# Sequence edits in a minibinder against a Liberibacter farnesyl diphosphate synthase

The target was a probable farnesyl diphosphate synthase from Liberibacter.

Target sequence: MNDDLLLKLQENSQKIESLLNDLLSHQSSYLNDRLRSAIRYAILGGKNIRSFLVSECASLFGLSNPTVLRVGAAIECVHCYSLIHDDLPSMDNGYIRRGKPTLHLQYDEATAILAGNSLLTYAFEIICSPETQLKDSIRSELTLSLARNAGIQGMLGGQMLDIQNECLDEKQLLTIQEMKTGSLMRFACEAGAIIAHTNQEEKARLRYYGENLGIVFQLVDDLLDFEEDCATIEKKSAKNATTKNNSFVKIKGQEWIKQEIDQYNKKIIKILSSHGKKAQSLIDIMHFVSSKKKKKY

Starting binder sequence: MIFYINVKNEKAKEEALEYMLKKVKEQGDIDPEKEMKDLDGDVDFSKEENKLKMLYYFYPNEYYELLDILAKL

Folding the sequences together gives this model.
Amino acid sequence: MNDDLLLKLQENSQKIESLLNDLLSHQSSYLNDRLRSAIRYAILGGKNIRSFLVSECASLFGLSNPTVLRVGAAIECVHCYSLIHDDLPSMDNGYIRRGKPTLHLQYDEATAILAGNSLLTYAFEIICSPETQLKDSIRSELTLSLARNAGIQGMLGGQMLDIQNECLDEKQLLTIQEMKTGSLMRFACEAGAIIAHTNQEEKARLRYYGENLGIVFQLVDDLLDFEEDCATIEKKSAKNATTKNNSFVKIKGQEWIKQEIDQYNKKIIKILSSHGKKAQSLIDIMHFVSSKKKKKY
Amino acid sequence: MIFYINVKNEKAKEEALEYMLKKVKEQGDIDPEKEMKDLDGDVDFSKEENKLKMLYYFYPNEYYELLDILAKL
């Protein structure tokens, strides 16, 4: 539907991948060519939605500069780290990621572990680098928020709960998804407000947007998996493809999910109304996510 | 949400939450009930869940401090 949004997403991906390639080239080390190769293999080919969210949220406050792009690259590193580790045999045991063999199959498990660790630590190096021209107070706020959202009280805590628990009601699953998926989305959106040095209310507004968008992402993914279940092996994790133990469609059914997506979309539109037309790209992102269809894969 | 921390003493949890609510009220920067209404609509602030959401969205430092307190109980 929205060709302008798709073009903006593509342009963002090109900028992010160009920046990441440049950053990895400046990590010249003849001692670690295999590790650098593995990181490059894993980080390229993503949709880069989280970096796009950083950019569009910063744009609400008139910011469009290389610092915003570098913060976007940092969160894409964290996201990529999570995917590498999630694909490991002891986790989701994935075979395909971003259209190619998972990192541990292309290289080995030790290399995949180290590449994930490297991407996590590199995200913080990017934010704190002098080339990411930020005031120290803003660097502190970003690094603290990223650590909280990626760590034990955020994404990793949510992943652990997802592995260890069988969720039997939608509130338990919602809590897990708010942590596992919503935390990085929340950080991406609030990062734009933090870089722009906005007030408490604007930061809260973007935290709310990012978290609710993350939940919509998961609701749509569950709906697409249900619609896909008869013919395809696009889900490369055997555990995810066969069990669906932590799925909203299993717990509440298809019609409930459609209704919930509508309710979350209404909340998002309401919270963005104070920005008027400036928030149109964030509205467009919401519609893009909500109207995804199974077709290509 | 925050209750995957296994807190068996509900009275101590309520006291810690009230401590954090008092702390943020003393900052006096915003009207949390008004801002939360603008954010999430008409919410019942007598409910623990909505007090926690307010901390989570508007006072993340105090939210995470609360989690640290609860983890020690």

All structures and outcomes described here are computational predictions, and none was measured in an experiment.

## 1. P to E at position 60

The first variant changed P to E at position 60, in helix 4 of the binder, and was predicted to destabilize the complex severely. The proline had rested against target R207, whereas the glutamate variant could not be placed on the target with confidence. An acid might seem a natural partner for arginine, but proline's compact ring and constrained backbone may have mattered more at the start of this helix. The starting design remained the template, the best design so far and the basis for the next edit.

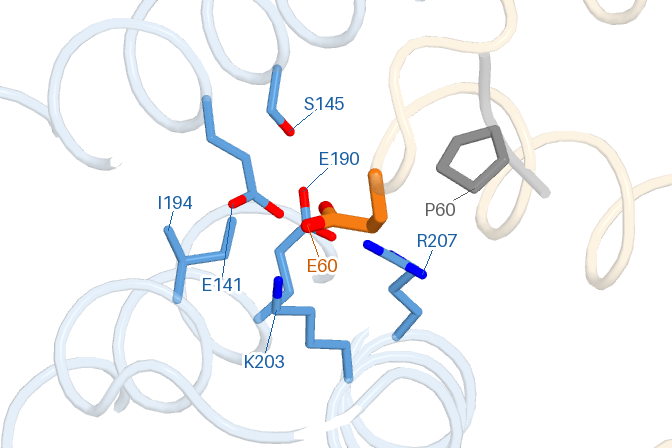
P to E at position 60, with the variant overlaid on the earlier pose, showing the old side chain in gray, the new one in orange and target E141, S145, E190, I194, K203 and R207 in blue. These views use one predicted model apiece and draw its polar contacts as dashes; the text follows the consensus of the predictions, so the two can differ.

## 2. Y to L at position 57

With Y changed to L at position 57, in helix 3, the modelled interface improved. Like the tyrosine, the leucine lay against target R207 and Y208 and made a backbone hydrogen bond to R207. Elsewhere, binder I30 gained contact with target Q200, and binder Y56 lost its hydrogen bond to target E211. A smaller hydrophobic side chain may have fitted this surface more comfortably, although the unchanged partners of position 57 left the reason uncertain. This variant became the template.

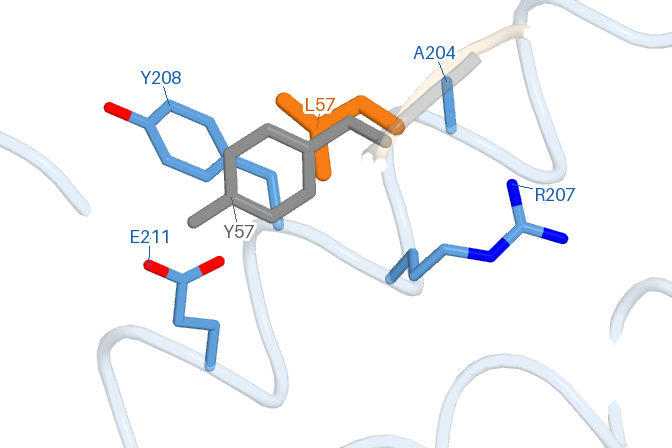
Y to L at position 57, with target A204, R207, Y208 and E211.

## 3. N to R at position 61

The modelled interface deteriorated when N was changed to R at position 61, in helix 4. The asparagine had formed a hydrogen bond with target R148, but the arginine found no lasting partner, plausibly because the two positive charges repelled each other. New contacts from binder M36 to target Y208 and from binder D40 to target K267 did not compensate, and the template kept N61.

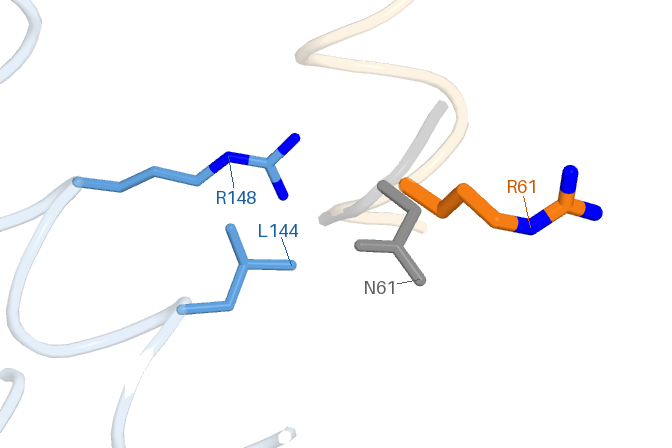
N to R at position 61, with target L144 and R148.

## 4. M to Y at position 1

Changing M to Y at position 1, in the binder's N-terminal loop, left the predicted stability of the complex about the same. The methionine had only grazed target L174, T175 and E178. The tyrosine settled against target E178 and E211 and formed a hydrogen bond with the latter. Ordering a mobile chain end and displacing water from a carboxylate may have cost as much as these contacts returned. The edit was not retained.

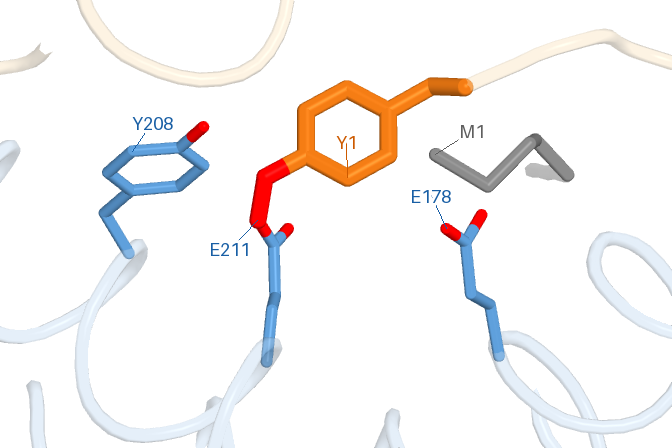
M to Y at position 1, with the old binder overlaid on the new pose beside target E178, Y208 and E211.

## 5. Y to R at position 64

An edit from Y to R at position 64, in helix 4, was predicted to destabilize the complex greatly. The tyrosine had packed against target R148 and Q153, and with arginine in its place no reliable binding arrangement emerged. An aromatic ring offers a broad face to the flat end of an arginine, so the edit probably exchanged useful packing for repulsion from R148. The template was unchanged.

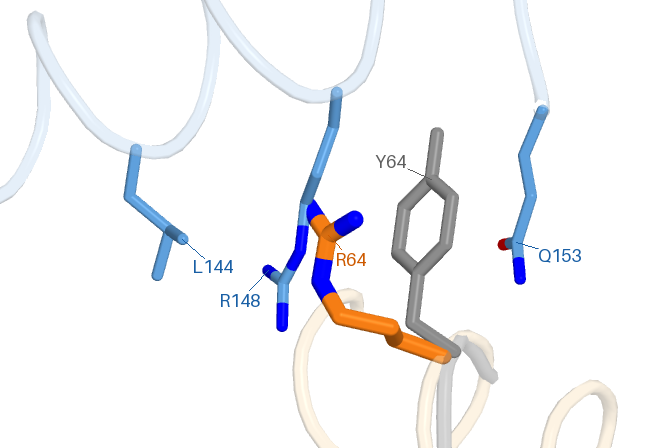
Y to R at position 64, with the variant superimposed on the earlier pose beside target L144, R148 and Q153.

## 6. Y to N at position 56

The variant carrying Y to N at position 56, in helix 3, was predicted to stabilize the complex. The tyrosine had leaned on target R186 and R207 and hydrogen-bonded to R186. The asparagine gave up that packing, but kept a hydrogen bond to R186 and added a backbone hydrogen bond to the same residue.

Other contacts shifted too. Binder K53 gained a salt bridge with target E178 and binder M36 met target Y208, while target Q200 lost its contact with binder I30 and its backbone hydrogen bond with binder F58. The shorter polar side chain may have let helix 3 sit more favorably against R186 and the nearby acids. The edit was carried forward.

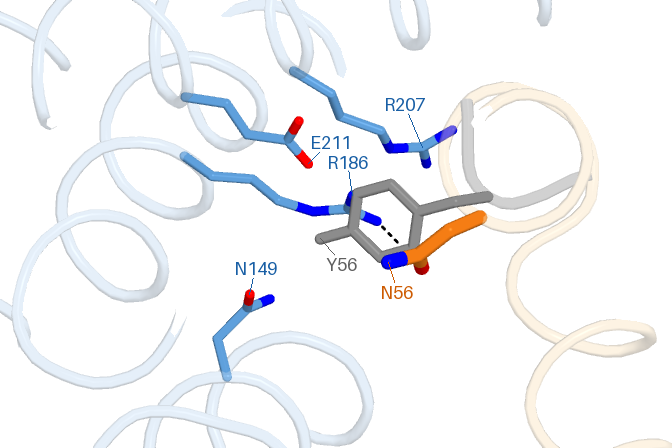
Y to N at position 56, with target N149, R186, R207 and E211.

## 7. Y to N at position 4

The modelled interface was essentially unaffected by Y to N at position 4, in the N-terminal loop. The tyrosine had made no persistent contact with the target, and the asparagine only brushed target L161, T175 and M179. A small amide presumably had little to offer this largely nonpolar patch. The template retained Y4.

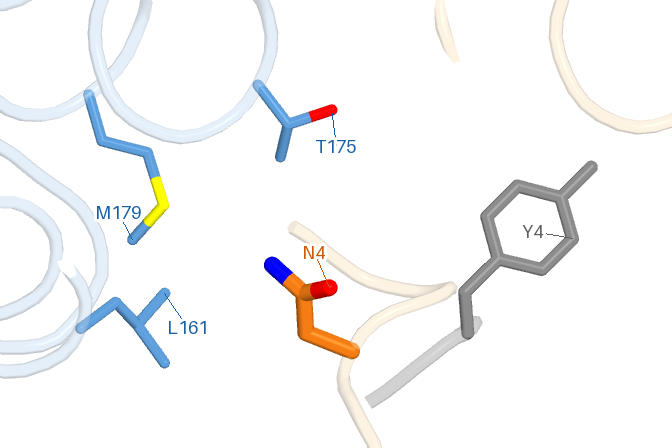
Y to N at position 4, with target L161, T175 and M179.

## 8. I to V at position 2

In the same loop, I to V at position 2 made no appreciable difference to the predicted stability of the complex. Neither side chain engaged the target consistently, so shortening it by a carbon probably had little to disturb. The edit was set aside.

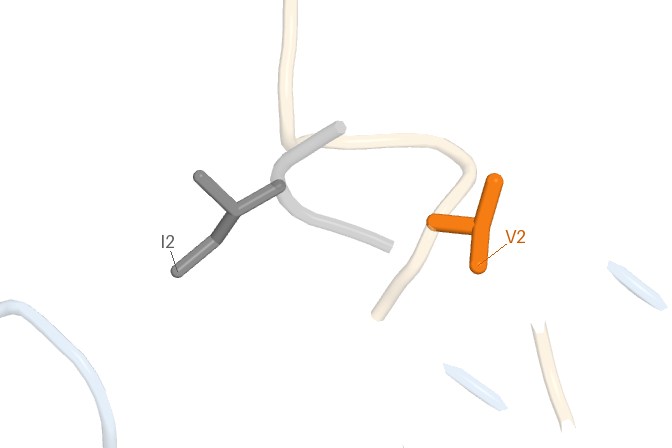
I to V at position 2, with the old binder overlaid on the new pose and no target residue near enough to be drawn.

## 9. L to H at position 57

After L was changed to H at position 57, in helix 3, the modelled interface deteriorated sharply. The histidine preserved the backbone hydrogen bond to target R207 and the contact with target Y208, and added a hydrogen bond to target E211. However, it no longer packed against R207, and binder K53 lost its salt bridge with E211.

The new hydrogen bond may therefore have come at the expense of a more valuable charge pair. Leucine had also outperformed tyrosine here, which suggested that the site suited an aliphatic side chain better than a ring bearing polar atoms. L57 stayed in the template.

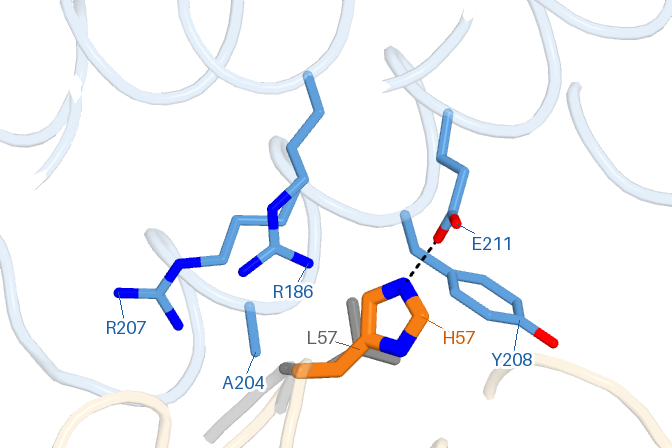
L to H at position 57, with target R186, A204, R207, Y208 and E211.

## 10. F to H at position 58

The edit from F to H at position 58, at the end of helix 3, was predicted to destabilize the complex. The phenylalanine had lain against target E201 and A204; the histidine kept only A204 of these and made a backbone hydrogen bond to target Q200. Binder L39 gained contact with target I271, while binder D40 stopped packing against target Y208. The smaller, more polar ring probably covered the surface around A204 less well, and the edit was discarded.

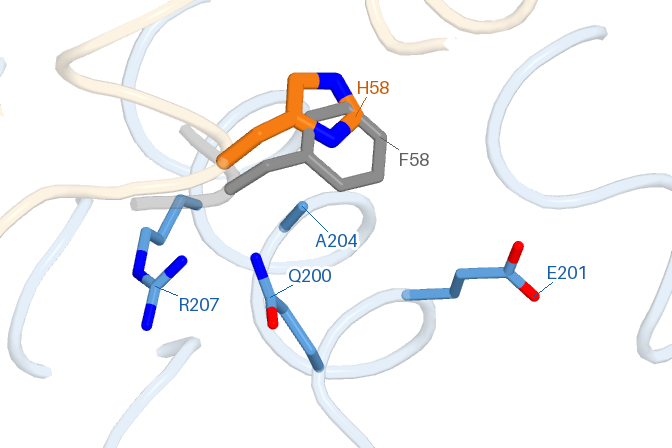
F to H at position 58, with target Q200, E201, A204 and R207.

## 11. M to S at position 1, E to A at position 35 and Y to S at position 59

This variant combined M to S at position 1, E to A at position 35 and Y to S at position 59, and its modelled interface deteriorated greatly. In the template, the binder's terminal M1 had packed against target M179, its E35 in helix 2 had touched target E201 despite their like charges, and its loop residue Y59 had skimmed target Q200.

The variant had no dependable placement on the target. All three edits shortened side chains, and the lost surface may have outweighed any relief of repulsion, but no single edit could be held responsible. None was kept.

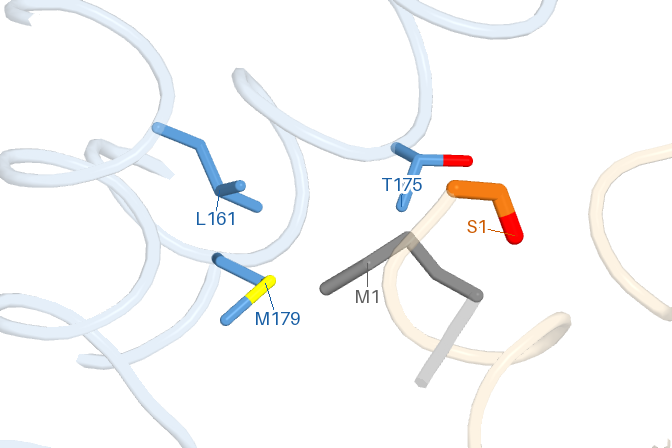
M to S at position 1, with target L161, T175 and M179.

## 12. M to F at position 36

Changing M to F at position 36, in helix 2, was predicted to stabilize the complex. Both side chains packed against target Y208, and binder F58 regained its backbone hydrogen bond to target Q200. A rigid aromatic ring plausibly matched the tyrosine better than flexible methionine did, with less freedom to lose on binding. The variant became the new template.

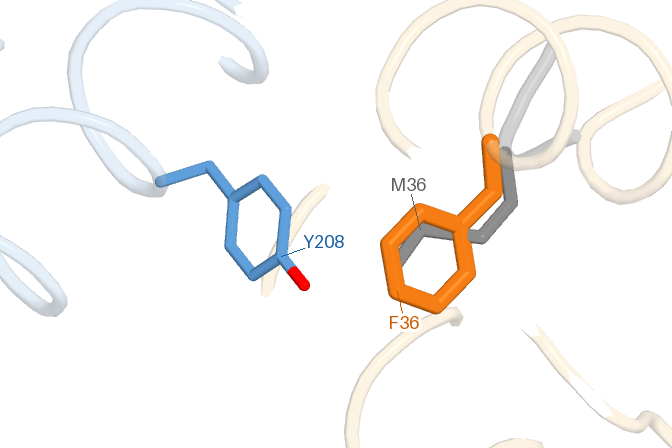
M to F at position 36, with target Y208.

## 13. F to L at position 58

A large destabilization of the complex was predicted for F to L at position 58, in helix 3. The leucine maintained the backbone hydrogen bond to target Q200 but lost the packing against target A204. In addition, binder F36 parted from target Y208, and binder K53 lost its salt bridge with target E211. Together with the milder setback from histidine, this suggested that hydrophobicity alone was insufficient and that a ring was needed to reach A204 and seat the binder. The template kept F58.

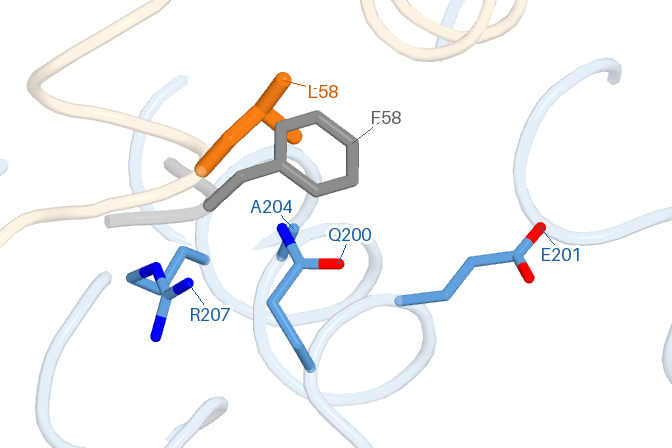
F to L at position 58, with target Q200, E201, A204 and R207.

## 14. I to S at position 2, F to Y at position 58 and N to D at position 61

When I to S at position 2, F to Y at position 58 and N to D at position 61 were made together, the modelled interface improved. Binder S2, like the isoleucine before it, had no regular target partner. In helix 3, Y58 preserved the packing against target A204 and the backbone hydrogen bond to target Q200. In helix 4, D61 turned the hydrogen bond with target R148 into a salt bridge.

The N-terminal loop also changed its contacts: binder F3 met target I176, binder Y4 met target T175 and M179, and binder M1 left M179. The salt bridge was a plausible contributor, given the opposite outcome with arginine at position 61, but the edits were not tested separately. All three were carried forward.

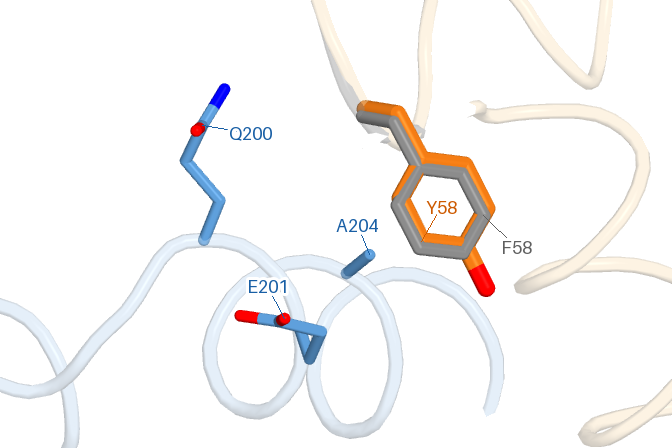
F to Y at position 58, with target Q200, E201 and A204.

## The final design and what the predictions favored

Variant 14 was the best design overall, with a confidently modelled interface that was greatly improved over the start. It differed from the starting binder in carrying S2, F36, N56, L57, Y58 and D61.

Final binder sequence: MSFYINVKNEKAKEEALEYMLKKVKEQGDIDPEKEFKDLDGDVDFSKEENKLKMLNLYYPDEYYELLDILAKL

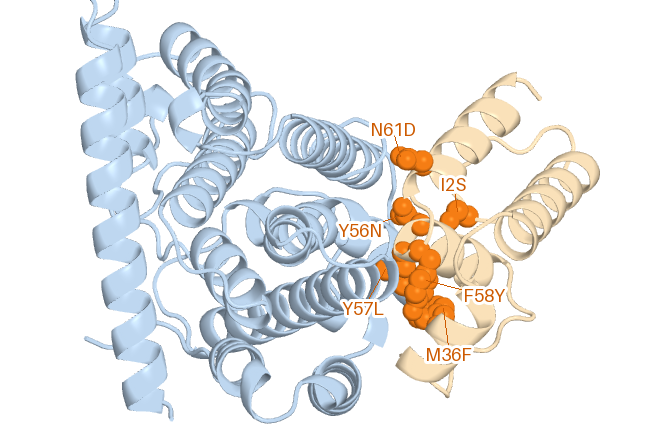
The whole final complex, with the target in pale blue, the binder in pale orange and the side chains that differ from the start as orange spheres.

The predictions favored an interface centered on binder helix 3: a short polar side chain at position 56 for target R186, an aliphatic one at 57 for target R207 and Y208, and a large aromatic one at 58 for target A204. On either side, they favored aromatic rings at binder positions 36 and 64, facing target Y208 and R148 respectively, and proline at 60 against target R207.

Complementary charges surrounded this packing, pairing binder K53 with target E178 and E211, binder D40 with target K267, and binder D61 with target R148, although the value of each pair was not isolated. Single edits in the N-terminal loop mattered little. The predictions argued against arginine at binder positions 61 and 64, histidine at 57 and 58, leucine at 58, glutamate at 60, and trimming positions 1, 35 and 59 together.